Designing a minibinder against an Acinetobacter guillouiae DUF3887 protein

We start with a 92-residue helical minibinder, which lays its second and third helices against a largely helical, hydrophobic surface on a DUF3887 domain-containing protein from Acinetobacter guillouiae.

Target sequence: MKRLFLILFAILISNSIFAQSENYKIAMDNFINNYNADQYEKIYDVFSAEMKKTLPLEKTKQFFSGLKSQAGKI

Starting design: DEELIEELIKLLKKLVKIAKENGEKFFGEYSLFSILVRIVEKIKKGKKKVDVKKLLSLFKPVIELIIELFKKSNIDVADVEESFHKVFGVSN

Predicted starting complex, target first:
Amino acid sequence: MKRLFLILFAILISNSIFAQSENYKIAMDNFINNYNADQYEKIYDVFSAEMKKTLPLEKTKQFFSGLKSQAGKI
Amino acid sequence: DEELIEELIKLLKKLVKIAKENGEKFFGEYSLFSILVRIVEKIKKGKKKVDVKKLLSLFKPVIELIIELFKKSNIDVADVEESFHKVFGVSN
């Protein structure tokens, strides 16, 4: 009885972990594509409202442009 | 200096962890920090001469702003600040 509950609980946790990991992978792939294509506005657009205030669009562009000149595409 | 680049990677990974743990609020920032880790890892693995001083100067003000953002969000940044000081030295 306790063993069945633990197995069901582990299955539920595992499914949630896989779904969250897939969403993060999709978001990361989108960032990579935008970085490689110099679409820094699209990177900025996914920032939180507080992050947009903290790192405004112009500073975001300057940061990624500087980084791209050092590292190239990824 | 390879050691400073490695410490920068560790610092960025701590930012990834914070963003992941606060995923609903910082989901966009998770992708940002994760990409930064990949880019700096590529720089570390690359055999090209990289101006490490210029690279750190680029990251320092941005990471300072991110740390202040996390403080305003009531996130514990003590571990991040310790790593920041290892990479950039004493920051005022």

The binder's second helix runs from the target's Tyr24 and Met28 across Phe31 and Phe64 to Ile74. Its third helix covers the target's Leu67, Phe63, Met51 and Glu50. All structures and outcomes here come from computer prediction, with no experiment behind them. Each new design is compared with the working design, the best so far.

1. We begin with S34K/L56R. The binder's Ser34 rests against the target's Met28, while Leu56 has no lasting contact. Predicted binding is about the same. Lys34 still meets Met28 and Arg56 finds no partner, so the new charges seem to add little. We keep the starting design.

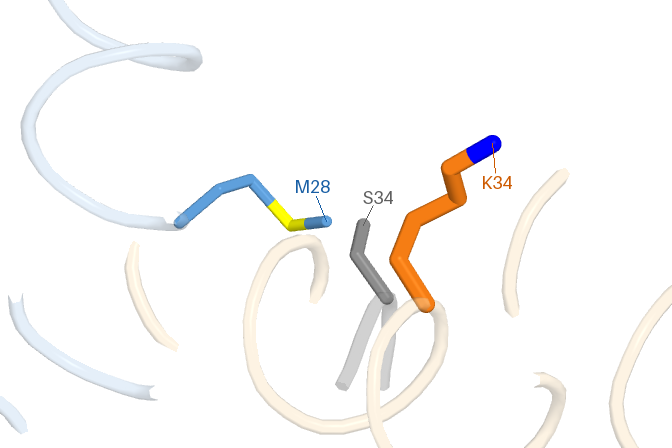
S34K beside the target's Met28, with the old side chain gray, the new one orange and target residues blue. Throughout, dashed lines are the polar contacts of just the one model drawn; the text follows the consensus of the predictions, so the two can differ.

2. K54T replaces a binder lysine that grazes the target's Gln70. The design comes out level in the prediction and is set aside. Threonine also grazes Gln70, suggesting that the lysine's length and charge matter little here.

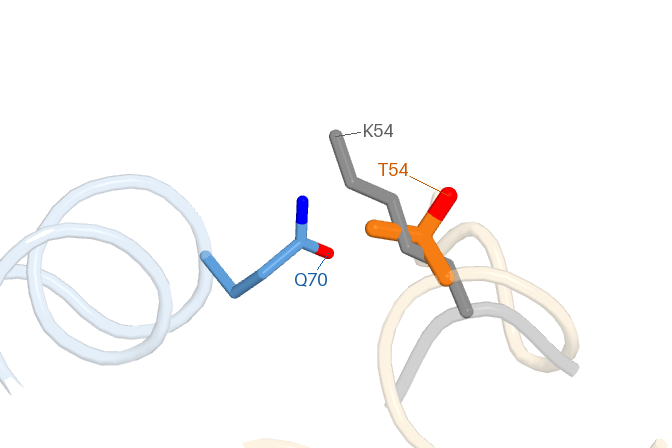
K54T near the target's Gln70.

3. Next is F59L/S73N. The binder's Phe59 lies against the target's Phe63 and Leu67, and Ser73 makes no steady contact. Predicted binding is stronger, and this becomes the working design. Leu59 keeps Phe63, the binder's Leu36 picks up Leu67, and Asn73 hydrogen bonds to the target's Glu50, although the binder's Glu29 loses a hydrogen bond to Ser48. Easier packing, the longer polar side chain or both could be responsible.

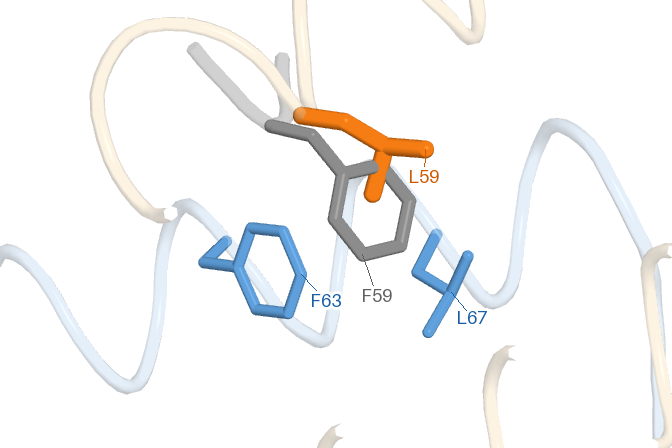
F59L with the target's Phe63 and Leu67.

4. L59H changes the new leucine, which touches the target's Phe63. This design is predicted to bind far worse. Histidine still reaches Phe63, but the binder's Leu32, Leu36 and Ile39 each give up a hydrophobic contact, while other contacts form. A polar ring is probably costly where both phenylalanine and leucine can sit. Leu59 stays.

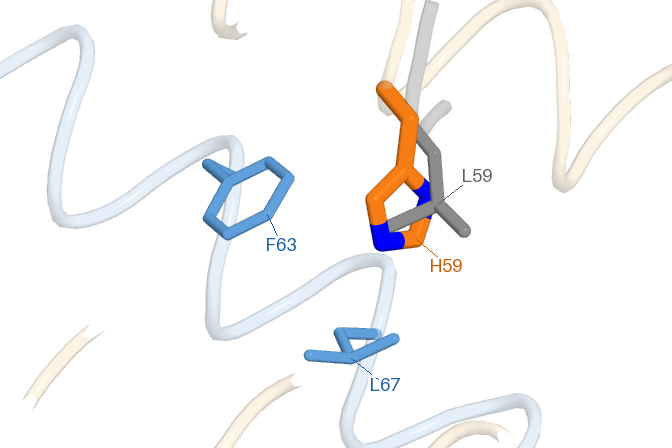
L59H with the target's Phe63 and Leu67.

5. L58A shortens a binder side chain that spans the target's Phe63, Gly66 and Leu67. Predicted binding is weaker, so we retain leucine. Alanine only brushes Phe63 and Gln70, and likely leaves this nonpolar patch poorly covered.

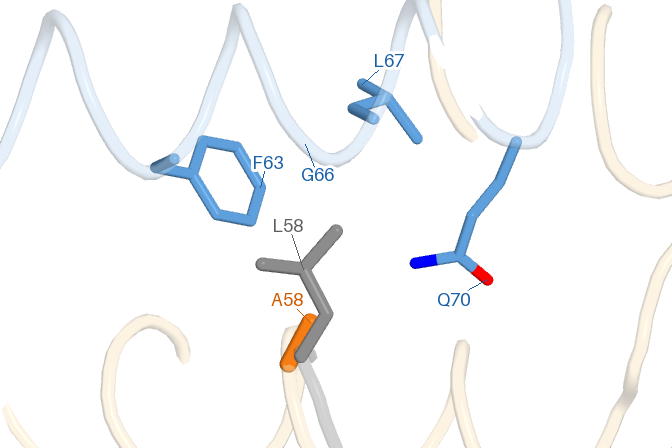
L58A facing the target's Phe63, Gly66, Leu67 and Gln70.

6. S31I/L58Y alters that same leucine along with the binder's Ser31, which touches the target's Phe31. The prediction shows no real change. Ile31 reaches the target's Tyr24, Ala27, Met28 and Phe31, while Tyr58 lies over Gly66 and Gln70, away from Phe63 and Leu67. A gain at one site may offset a loss at the other. Neither is kept.

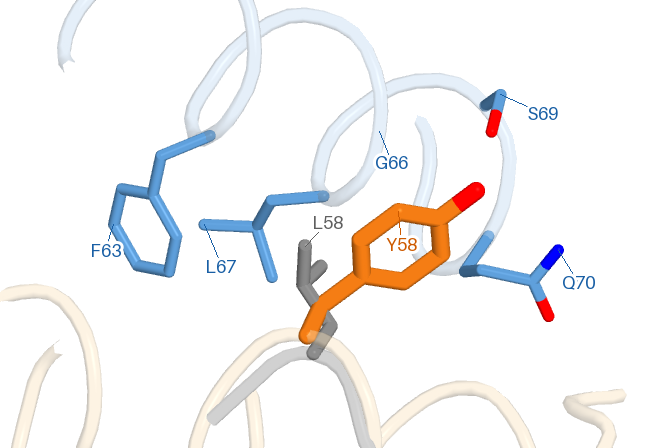
L58Y with the target's Phe63, Gly66, Leu67, Ser69 and Gln70.

7. In K54G/L58F, we replace the binder lysine near the target's Gln70 and the leucine over Phe63, Gly66 and Leu67. The pair comes out behind in the prediction and is dropped. Phe58 keeps the leucine's partners and adds Gln70, and Gly54 still grazes Gln70, but the binder's Leu36 loses Phe63 and Val50 loses Gln70. The ring may displace its neighbors, or glycine may loosen the helix.

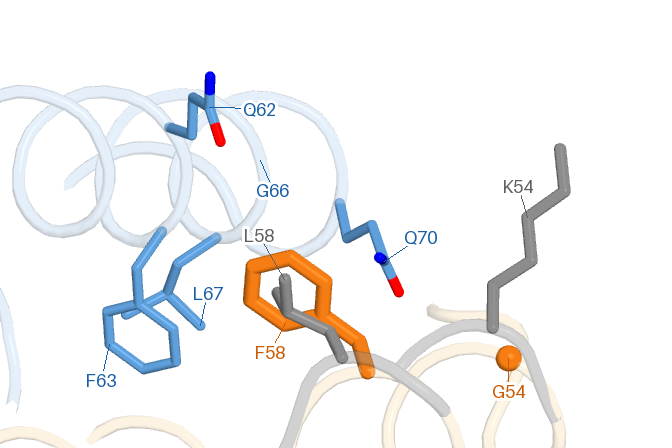
L58F and K54G with the target's Gln62, Phe63, Gly66, Leu67 and Gln70.

8. E24G takes us to a binder loop, where Glu24 leans on the target's Gln20 and Tyr24. The design is predicted to bind worse. Glycine retains only a faint touch on Tyr24, suggesting that glutamate's reach is useful. We keep Glu24.

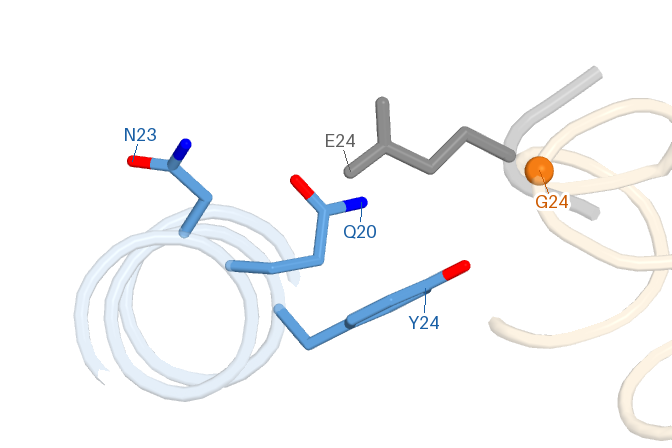
E24G near the target's Gln20, Asn23 and Tyr24.

9. Y30W enlarges the binder ring that sits against the target's Tyr24. Predicted binding holds steady, and the working design stands. Tryptophan keeps Tyr24 and adds Met28, while the binder's Ile39 loses Ala71. Either aromatic side chain seems acceptable here.

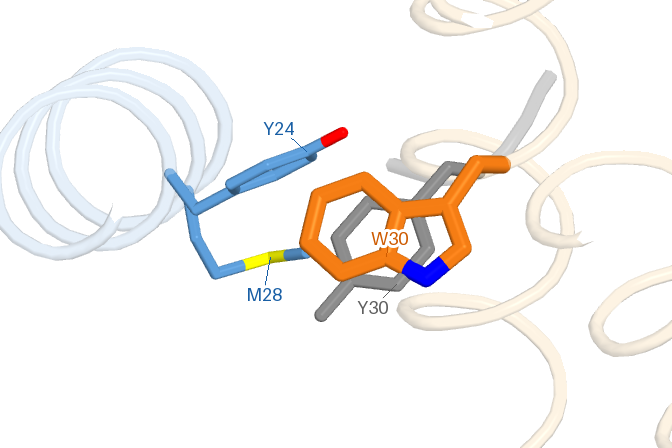
Y30W with the target's Tyr24 and Met28.

10. L32F concerns the binder leucine nestled against the target's Phe63 and Phe64. Predicted binding is weaker, and leucine stays. Phenylalanine has the same partners, though the binder's Ile39 slips off Ala71. The contacts explain little, but a rigid ring may fit awkwardly among the target's own rings.

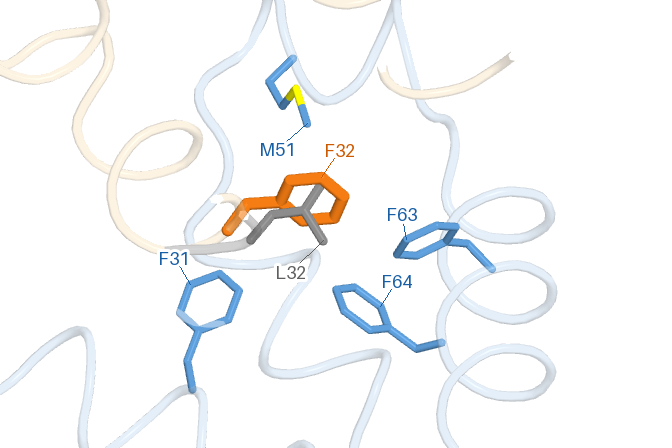
L32F among the target's Phe31, Met51, Phe63 and Phe64.

11. L32M/L69F changes that leucine and the binder's Leu69, which touches the target's Glu50. This design ties with the working design in the prediction and is not adopted. Met32 contacts the target's Phe31, Phe47 and Phe64, and Phe69 covers Glu50, Met51 and Thr54. The binder's Glu29 hydrogen bonds to Ser48 again, but Ile66 loses Met51 and Ile39 loses Ala71, so gains and losses may balance.

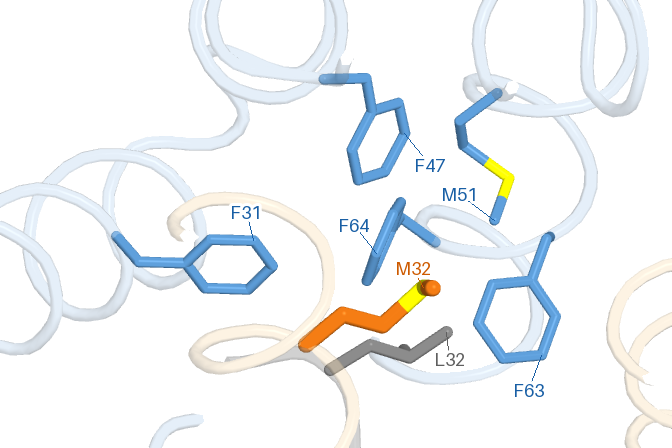
L32M among the target's Phe31, Phe47, Met51, Phe63 and Phe64.

12. Now L69F alone replaces the leucine beside the target's Glu50. It comes out behind in the prediction and is discarded. The ring again covers Glu50, Met51 and Thr54, so the contacts do not account for the result. Comparison with design 11 suggests that the binder's flexible Met32 compensates for Phe69.

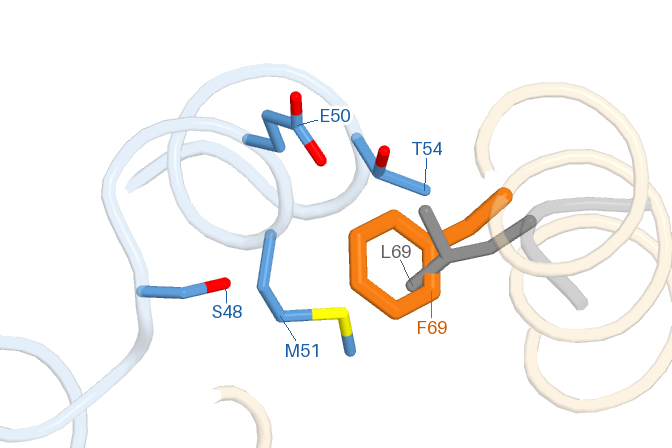
L69F with the target's Ser48, Glu50, Met51 and Thr54.

13. Consider K48I/A78K. In the working design, the binder's Lys48 touches the target's Ala71 and hydrogen bonds to the backbone of Ala71 and Lys73, while Ala78 has no stable contact. Predicted binding is essentially unchanged. Ile48 keeps the packing without the hydrogen bonds, and Lys78 finds no partner. Those bonds appear dispensable in this combination, perhaps because water competes for them. We carry neither substitution forward.

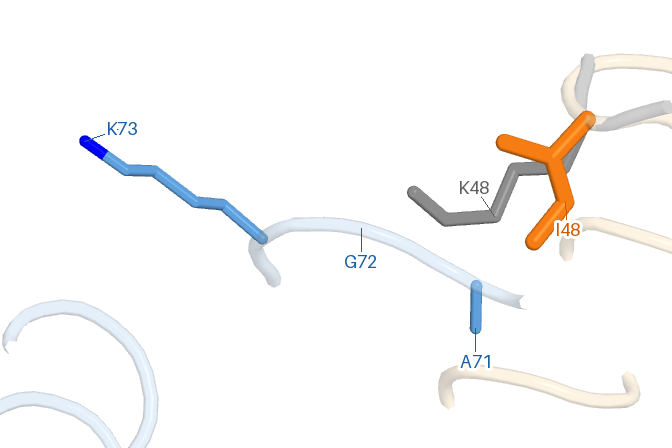
K48I beside the target's Ala71, Gly72 and Lys73.

14. L55Y replaces a binder leucine that just brushes the target's Leu67. The design is predicted to bind worse, so Leu55 remains. Tyrosine presses against Leu67 and Gln70, but the binder's Ile39 loses Leu67 and Ala71, and Leu36 loses Phe63. The ring may wedge the second helix away from the target.

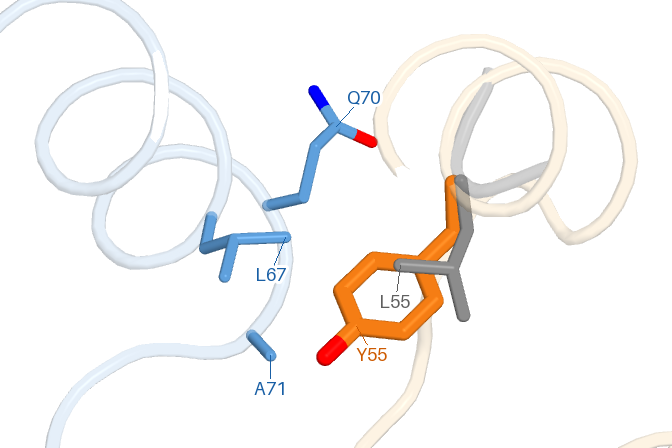
L55Y with the target's Leu67, Gln70 and Ala71.

15. L36F/L55M changes that leucine together with the binder's Leu36, which lies on the target's Phe63 and Leu67. Predicted binding is weaker, and we keep neither. Phe36 holds both partners and Met55 settles against Leu67, while the binder's Leu32 loses Phe63. Crowding is plausible, though either substitution could cause it.

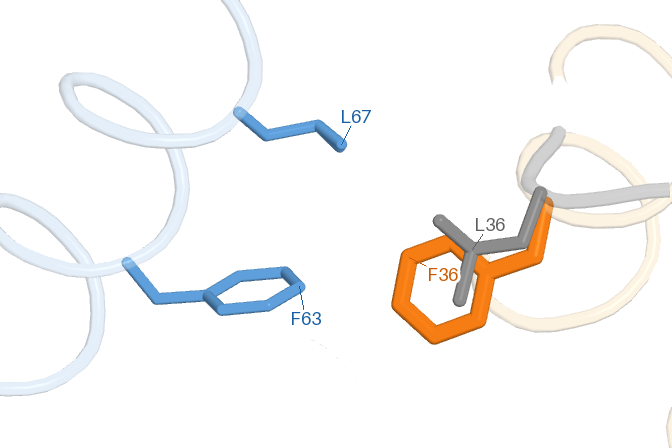
L36F with the target's Phe63 and Leu67.

16. E24D/L69A shortens the binder glutamate on the target's Gln20 and Tyr24, and the leucine beside Glu50. It comes out behind in the prediction and is set aside. Asp24 has no steady contact, and although Ala69 still touches Glu50, the binder's Asn73 loses its hydrogen bond there. Lost reach in the loop would agree with design 8, but either change could contribute.

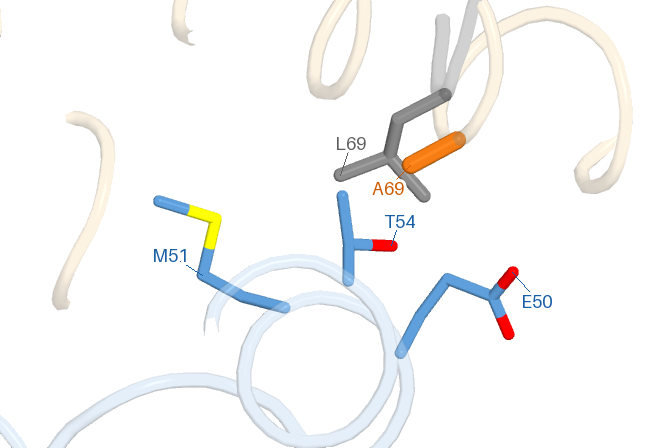
L69A with the target's Glu50, Met51 and Thr54.

17. L36V trims the binder leucine lying on the target's Phe63 and Leu67. This design is predicted to bind better and becomes the working design. Valine only skims those residues, while the binder's Ile35 gains the target's Tyr35 and Leu69 gains Met51. A smaller side chain may let the surrounding helices settle more comfortably.

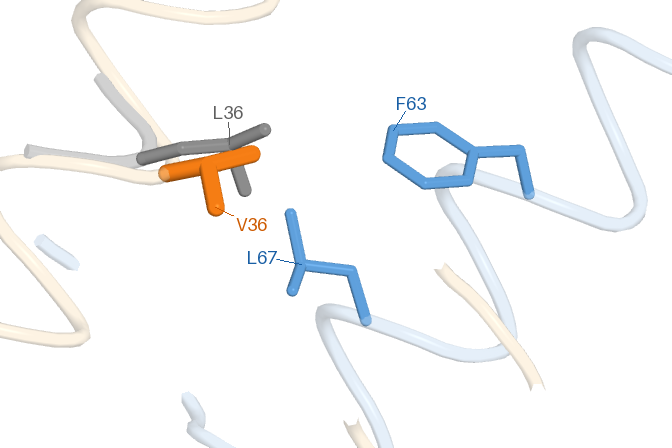
L36V with the target's Phe63 and Leu67.

The best design overall is therefore L36V/F59L/S73N, and its predicted binding is far stronger than that of the starting design. The modelled interface is a confident one.

Final design: DEELIEELIKLLKKLVKIAKENGEKFFGEYSLFSIVVRIVEKIKKGKKKVDVKKLLSLLKPVIELIIELFKKNNIDVADVEESFHKVFGVSN

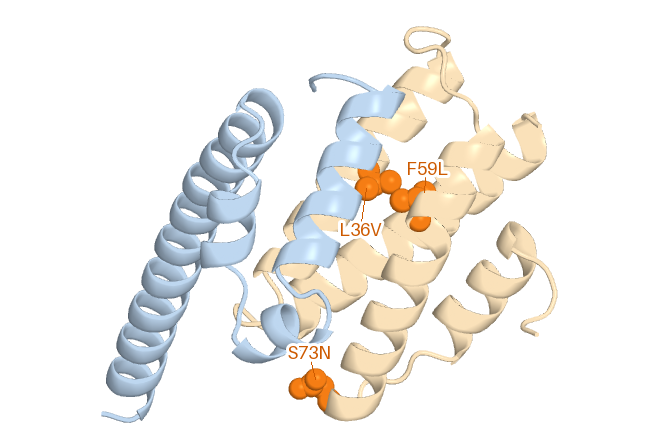
The final complex, with the target pale blue, the binder pale orange and side chains that differ from the start as orange spheres.

So what does this target want? The predictions favor medium-sized aliphatic side chains around its Phe63, Phe64 and Leu67: leucine at binder positions 32, 58 and 59, with the smaller valine at 36. The binder's Ile35, Ile39, Val62 and Ile66 extend this hydrophobic face, though they are never varied here.

At one edge, the predictions favor a binder glutamate at 24, long enough to reach the target's Gln20 and Tyr24, and accept tyrosine or tryptophan at 30. At another, they favor the binder's Leu69 and Asn73 beside the target's Glu50, although the asparagine's own contribution is never isolated.

The clearest thing to avoid is histidine at binder position 59. The predictions also disfavor alanine at 58, glycine at 24, and rings introduced alone at 32, 55 or 69. Those rings keep or add contacts yet weaken predicted binding, so what the predictions favor is a side chain that fits alongside its neighbors, even when it touches less of the target itself.